# Nanobody variants against PqqD

The target is coenzyme PQQ synthesis protein D (PqqD) from Bacillales.

Target sequence: MIRRKKNLLEMVPVLKDNLKIDHENQRLIVPRTNLIERFSVRFLKQPSERKIQLDDLGFFVIRHIDGKSTVLELANVVETKLGDKASPVLERLVTFLSILESYDWLKWKEK

Starting nanobody, numbered sequentially along the chain: QVQLQESGGGLVQPGGSLRLSCAASGFSLSNAVMSWVRQAPGEGREWVSFINGRSGLTYYADSVKGRFTIARDNVKNTLYLLMDSLKSDDTAVYYCAKADAVRRWGGPDYWGQGTQVTVSS

This is the structural model for those sequences.
């Protein structure tokens, strides 16, 4: 039996269901739902949602996370559509997606 | 405040091994997006390796795949790069880097001072 590999490029990024995409303003809308965030809303008067402004390249990637495409397939789309503007594509893409996961906004699945 | 301190660089013969360390402070490494980036003399920066803190997924540049291993010790809050089968082309300053900004298209936000690795016979 071949052991499961830890190859990020073959994983499928999936945005968490509780996120909203504001296409007009290129924002990711993130509810404050964990214990620390709920404390901030209740006691520090933070809004119940965070509005995360994205640049054009980040928003392009967000729009193309469809829950079906692998990281590698997404990198090919980014390279084809954005070219040198997004270079080096693969390194920047895996970093961006992993930042989203570190905030618990994205999960991984296998194709 | 985020601080990254690299160590473990030095002079090594081709085929040799080194372990680079990056002591992290001001944040927990366990969820952090961390990478090793190197810069050879007269070259741009090359992203060598990456580890996703939450899922433990890794990435390696083709030039080092199979020879280098990124690892972390969450108890010591230290990131490692284990380098085997070193070649002269691996000569560079190696940087530990942290990324956490989501507003912009990917890239490190914090950098260490770098540690020199020289592979020479």
């Amino acid at each position: 039996m071949i052991r499961r590999k830890k190859n990020l490029l073959e994983m499928v990024p999936v945005l968490k269901d509780n996120l909203k995409i504001d296409h007009e303003n290129q924002r990711l809308i993130v509810p404050r739902t964990n214990l620390i965030e709920r404390f901030s809303v209740r006691f520090l008067k933070q809004p119940s949602e965070r509005k995360i402004q994205l640049d054009d390249l980040g928003f392009f990637v967000i729009r193309h996370i469809d829950g079906k495409s692998t990281v590698l397939e997404l990198a090919n789309v980014v390279e084809t559509k954005l070219g040198d503007k997004a270079s080096p594509v693969l390194e920047r893409l895996v970093t961006f997606l992993s930042i989203l996961e570190s905030y618990d906004w994205l999960k991984w699945k296998e194709k | 405040q985020v601080q990254l301190q690299e160590s473990g660089g030095g002079l090594v013969q081709p085929g040799g091994s080194l372990r680079l360390s990056c002591a992290a402070s001001g944040f927990s490494l366990s969820n952090a997006v961390m990478s090793w980036v190197r810069q050879a003399p007269g070259e741009g920066r090359e992203w060598v390796s990456f580890i996703n803190g939450r899922s433990g997924l890794t990435y390696y540049a083709d030039s080092v795949k199979g020879r280098f291993t990124i690892a972390r010790d969450n108890v010591k809050n230290t990131l490692y790069l284990l380098m085997d089968s070193l070649k002269s082309d691996d000569t560079a300053v190696y940087y530990c880097a942290k990324a956490d900004a989501v507003r912009r298209w990917g890239g490190p936000d914090y950098w260490g001072q770098g540690t020199q690795v020289t592979v020479s016979s």

All structures and binding effects described here come from computed predictions, and none has been measured.

## W105->F

In the starting binder, CDR3 residue W105 lies against target L57, V61, V78, A86, R92, L93 and F96. Its side chain hydrogen-bonds to the A86 backbone, and its own backbone to target D55 and R92. With phenylalanine here, predicted affinity rises, and the mutant becomes the parent.

F105 keeps most of these contacts but gives up V78 and the bonds to A86 and R92, while binder N52 loses its bond to target S98. The smaller, nonpolar ring may fit this largely hydrophobic pocket between helices more comfortably.

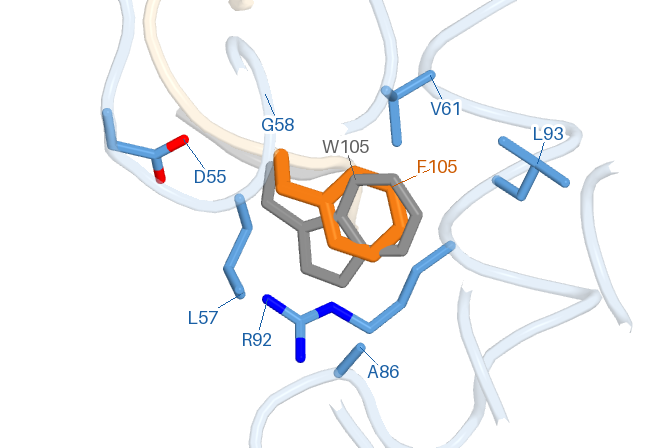
W105->F, with the old side chain in gray, the new one in orange, and target residues including L57, V61 and L93 in blue. In every panel, a dashed line is a polar contact in that particular model; a bond that most other predictions lack is treated as absent in the text.

## L57->V

Binder L57, in CDR2, contacts target L8, M11 and W108. Shortening it to valine is predicted to weaken binding, so leucine stays. V57 reaches only L8, and neighboring binder T58 loses its backbone hydrogen bond to that residue. Valine is probably too short to cover this hydrophobic patch.

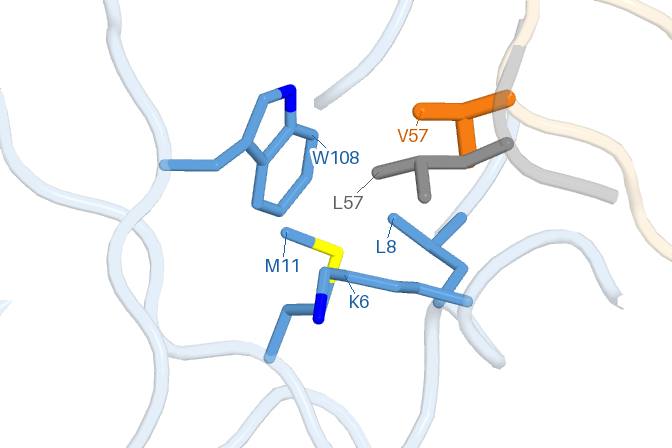
L57->V beside target K6, L8, M11 and W108.

## S55->H, F105->L and G106->E

In the parent, S55 hydrogen-bonds to target E101, F105 fills the pocket, and the G106 backbone bonds to target R92. The triple mutant ranks far worse and is dropped. It cannot be placed reliably on the target, so its contacts are unknown. A lost polar bond, poorer pocket filling or a crowded loop could each contribute.

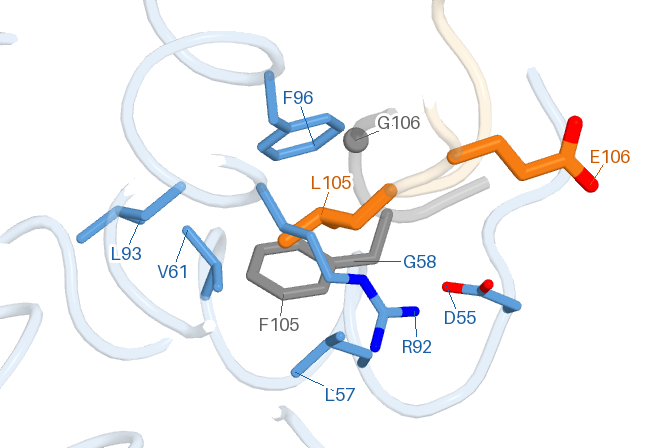
F105->L and G106->E with target D55, L57, V61, R92 and F96.

## D100->T

Binder D100, in CDR3, only grazes target I99 and Y103. Threonine is predicted to be harmless but brings no gain, and the parent stands. The T100 backbone hydrogen-bonds to Y103, and binder F105 picks up target G58. Neither addition appears to count for much.

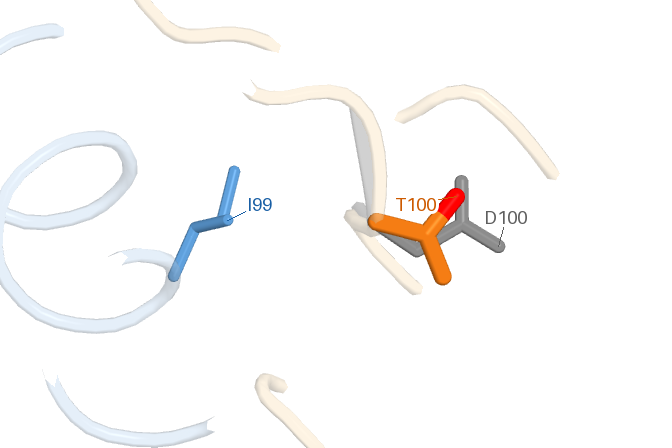
D100->T near target I99.

## R103->Y

Binder R103 meets target D55 through a hydrogen bond between their backbones. The tyrosine mutant ranks about level with the parent and is not kept. The bond persists, and a main-chain contact plausibly depends little on the side chain attached.

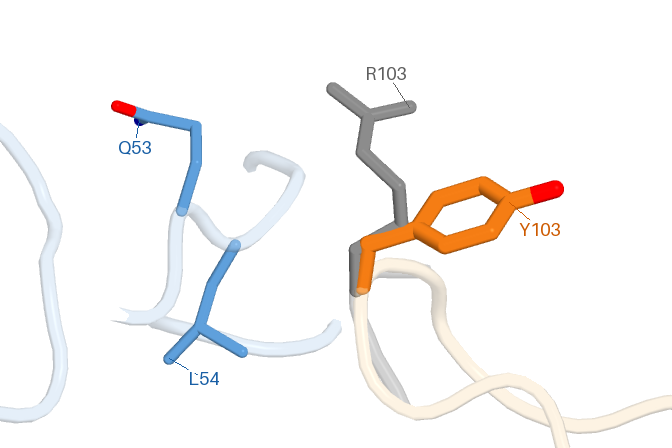
R103->Y alongside target Q53 and L54.

## G107->T

Binder G107 makes marginal contact with target T95. Predicted affinity hardly moves with threonine, and the parent is retained. T107 brushes target R92, while binder G106 loses its backbone bond to R92, V102 loses target I99, and F105 loses target A86. The loop seems able to absorb these shifts.

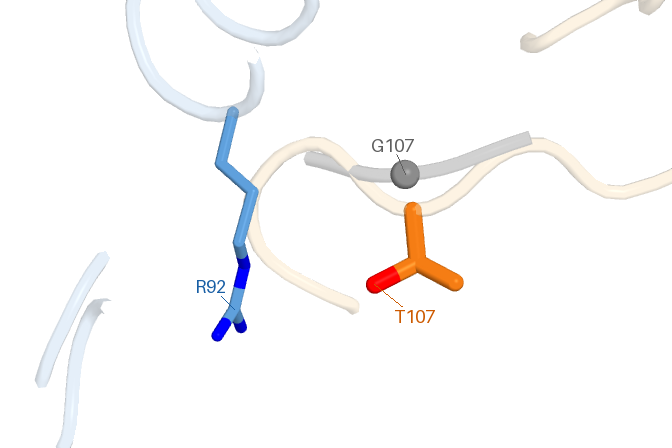
G107->T next to target R92.

## A101->S

Binder A101, in CDR3, lies just within reach of target I99. Serine here is predicted to strengthen binding and is carried forward. S101 remains peripheral, while binder F105 trades contact with target A86 for G58. The contacts do not explain the gain, though an effect on loop shape is possible.

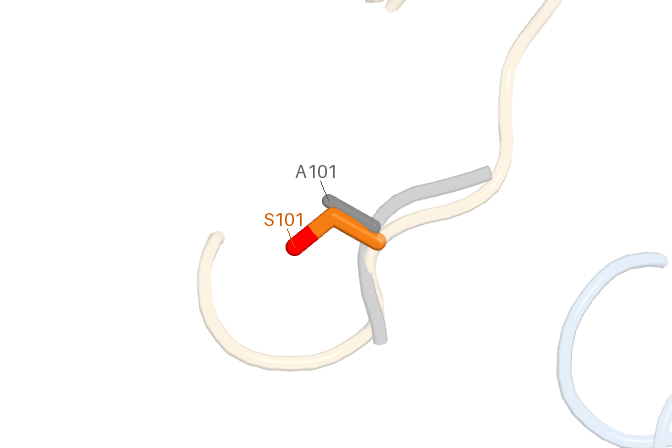
A101->S, with no target residue close enough to be drawn.

## R103->S and F105->W

The parent's R103 pairs its backbone with target D55, and F105 sits among target L57, G58, V61, R92, L93 and F96. This double mutant ranks worse and is set aside. S103 preserves the backbone bond, and W105 again reaches target V78 and A86. The earlier comparison of the two rings points to tryptophan as the likely cost, although serine is not tested alone.

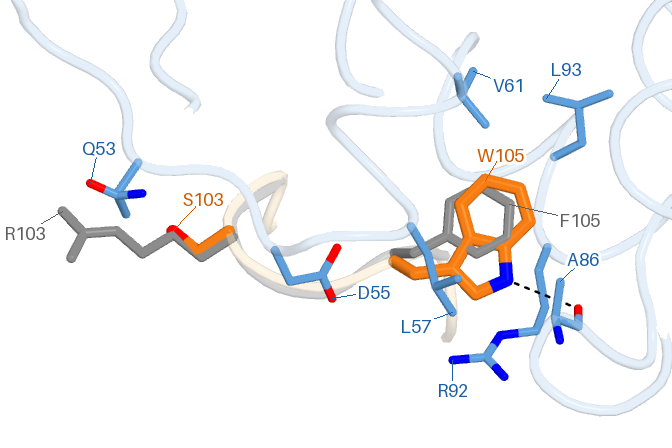
R103->S and F105->W with target Q53, D55, L57, V61 and A86.

## R103->E, R104->S and F105->W

Binder R103 bonds to the backbone of target D55, R104 skims the same residue, and F105 occupies the pocket. Predicted affinity falls when all three change, so the parent stays. E103 loses the backbone bond, S104 remains marginal, and W105 extends to target V78. Tryptophan may again fit less well, and glutamate near acidic D55 may be unfavorable, but the effects cannot be separated.

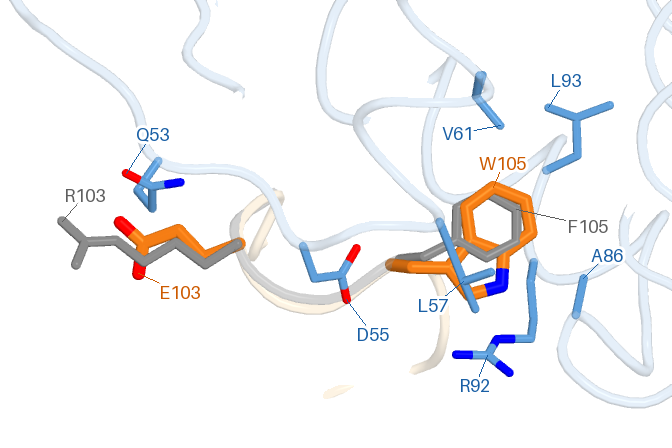
R103->E and F105->W among target Q53, D55, L57, R92 and L93.

## F105->D

The ring of binder F105 rests on nonpolar target residues including L57, V61, L93 and F96. Aspartate in its place is predicted to be harmful and is rejected. D105 keeps the backbone bonds to target D55 and R92 and forms a salt bridge with R92, but loses the rest of the pocket. The ion pair probably cannot repay the lost hydrophobic contact and the cost of partly burying a charge.

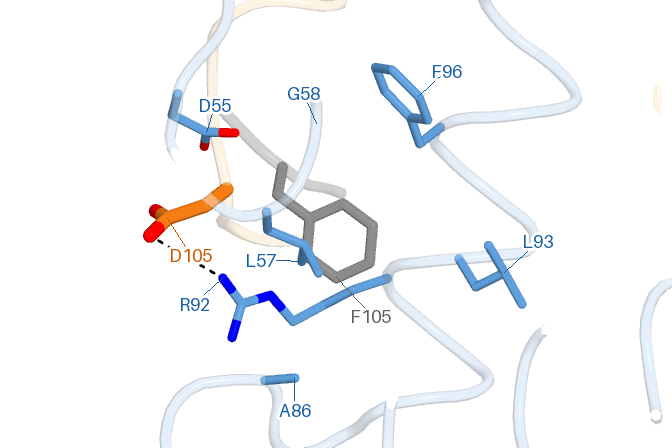
F105->D with target D55, L57, R92, L93 and F96.

## G106->N

Binder G106 lightly touches target R92, T95 and F96. The asparagine mutant ranks worse, and glycine is kept. N106 makes only faint contact with R92 and T95, which offers little explanation. Glycine may permit a backbone shape or close approach that a side chain hinders.

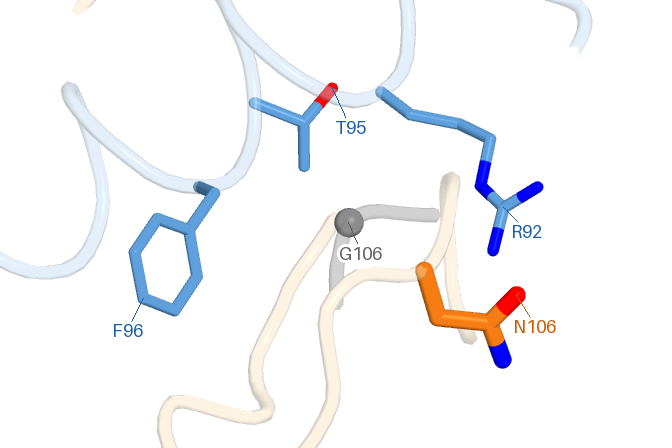
G106->N beside target R92, T95 and F96.

## R54->H, Y59->V and R103->Y

Binder R54 contacts target E101 and S102 and forms a salt bridge with D104. Binder Y59 lies on target L9 and L90, and R103 bonds to the target D55 backbone. Together the changes are predicted to weaken binding, and none is kept.

H54 retains only E101, V59 touches target L8 instead, and Y103 keeps the backbone bond while adding target I52. Since R103->Y alone is neutral in an earlier parent, the lost salt bridge or the smaller residue at 59 is the likelier cause.

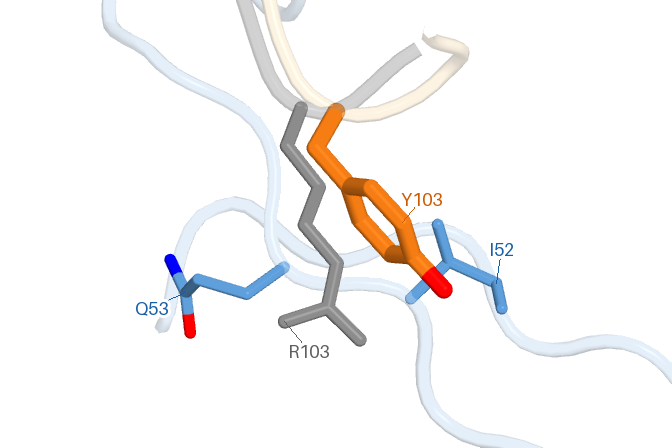
R103->Y near target I52 and Q53.

## V33->S, L57->V and F105->L

Binder V33, in CDR1, contacts target S98 and I99, binder L57 covers target K6, L8, M11 and W108, and F105 holds the pocket. Predicted affinity falls sharply for this mutant, which is discarded. No dependable model of the complex emerges. Trimming three hydrophobic contact points at once probably removes too much support, and L57->V already ranks worse alone.

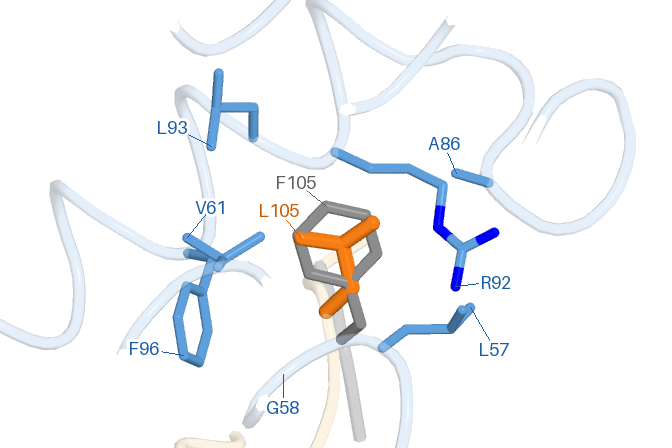
F105->L amid target L57, V61, R92, L93 and F96.

## R54->K and L57->F

In CDR2, the parent's R54 touches target E101 and S102 and pairs with D104, while L57 lies on the patch around target M11. The two changes are predicted to be helpful, giving a new parent.

K54 only skirts E101 and D104, and F57 contacts target L8, M11 and W108. Binder N52 gains a hydrogen bond to target S98, while T58 loses its bond to target L8. A broad ring may cover the patch better than leucine or valine, but this mutant does not isolate either change.

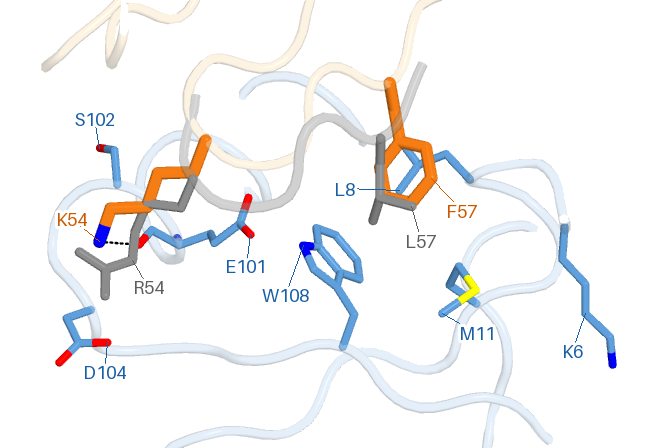
R54->K and L57->F with target L8, M11, E101, D104 and W108.

## Y59->K, D100->E and G107->T

Binder Y59 now touches target L90 and E91, the D100 backbone bonds to target Y103, and G107 grazes target T95. The triple mutant ranks better, and all three changes are carried forward.

K59 keeps L90, E100 keeps the backbone bond, and T107 sits loosely by target R92 and T95. Lysine might benefit from the nearby acidic E91, but no salt bridge is modelled. G107->T alone is neutral in an earlier parent, and the source of the gain remains unresolved.

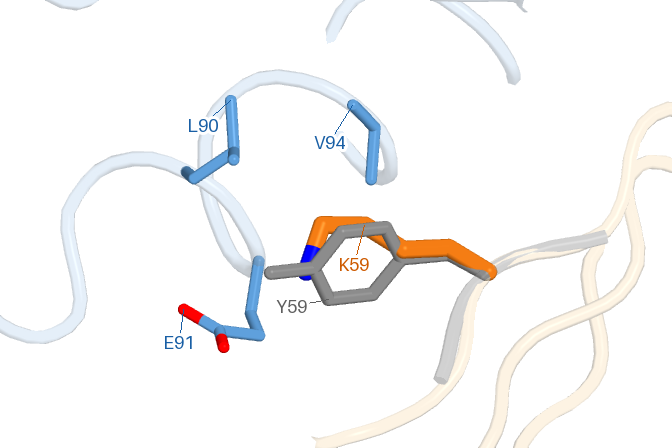
Y59->K beside target L90, E91 and V94.

## R103->E and R104->N

In this parent, R103 leans on target Q53 and R104 has slight contact with target D55. Replacing both leaves predicted affinity about the same, and the parent is unchanged. E103 still meets Q53, and N104 lies at the fringe of target D55 and R92. Neither positive charge appears necessary.

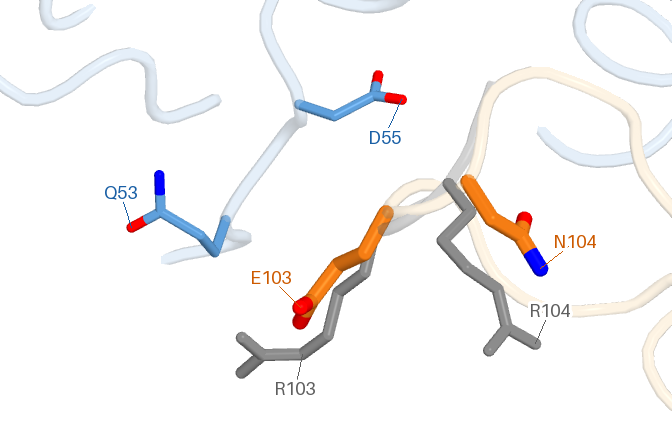
R103->E and R104->N near target Q53 and D55.

## R104->T

Binder R104, at the edge of target D55, now changes alone. Threonine is predicted to be harmless, with no advantage, and is not adopted. T104 is just as peripheral, and binder K59 adds a contact with target L9. This side chain probably contributes little to the interface.

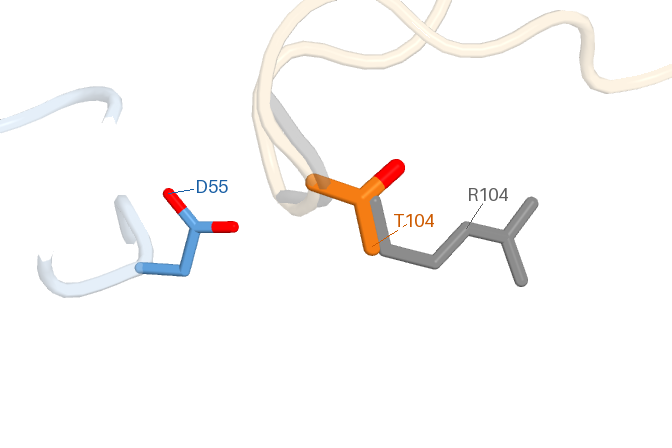
R104->T next to target D55.

## K54->R

The parent's K54 lies against target E101, hydrogen-bonds to its backbone and forms a salt bridge with target D104. The return to arginine ranks about the same, so lysine stays. R54 touches E101 without either polar interaction, suggesting that their exact geometry matters little. The result also hints that L57->F supplies the gain in the earlier pair, although the background differs.

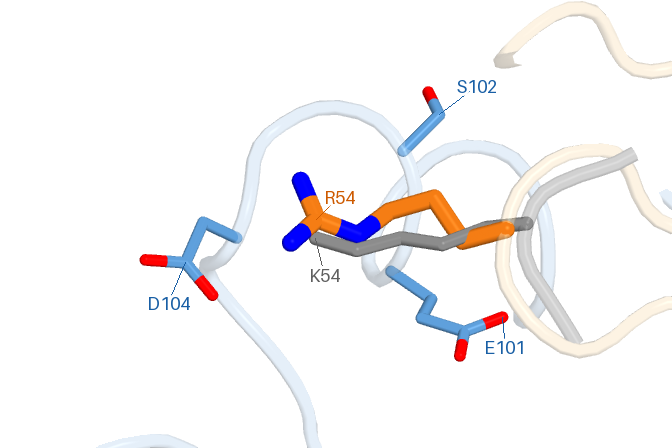
K54->R with target E101, S102 and D104.

## The final design

The best design combines R54->K, L57->F, Y59->K, D100->E, A101->S, W105->F and G107->T. It ranks far better than the start, and its interface is predicted with confidence.

Final sequence: QVQLQESGGGLVQPGGSLRLSCAASGFSLSNAVMSWVRQAPGEGREWVSFINGKSGFTKYADSVKGRFTIARDNVKNTLYLLMDSLKSDDTAVYYCAKAESVRRFGTPDYWGQGTQVTVSS

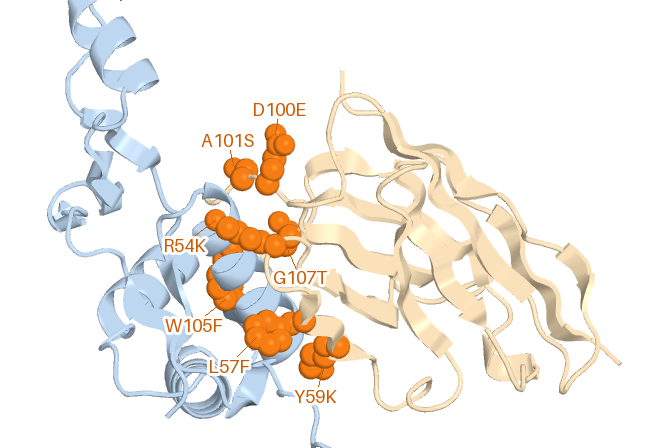
The final complex, with the target in pale blue, the binder in pale orange and side chains that differ from the start as orange spheres.

## What PqqD wants from a binder

The predictions favor two hydrophobic anchors. At binder position 105, phenylalanine suits the pocket lined by target L57, V61, L93 and F96 better than tryptophan or aspartate, with its backbone bonded to target D55 and R92. At binder position 57, they favor leucine, or probably better phenylalanine, to span target L8, M11 and W108.

Between the anchors, binder V33, F50 and V102 cover the target helix from V94 to I99, and N52 and S55 hydrogen-bond to target E101, though none is tested alone. Lysine and arginine serve about equally at binder position 54, near target E101 and D104. In CDR3, serine is preferred to alanine at 101 and glycine to asparagine at 106, while 103 and 104 tolerate varied side chains.

The predictions disfavor a negative charge or an oversized ring in the pocket, a short side chain at binder position 57, and shrinking several hydrophobic contacts together. An added hydrogen bond or salt bridge does not by itself raise predicted affinity.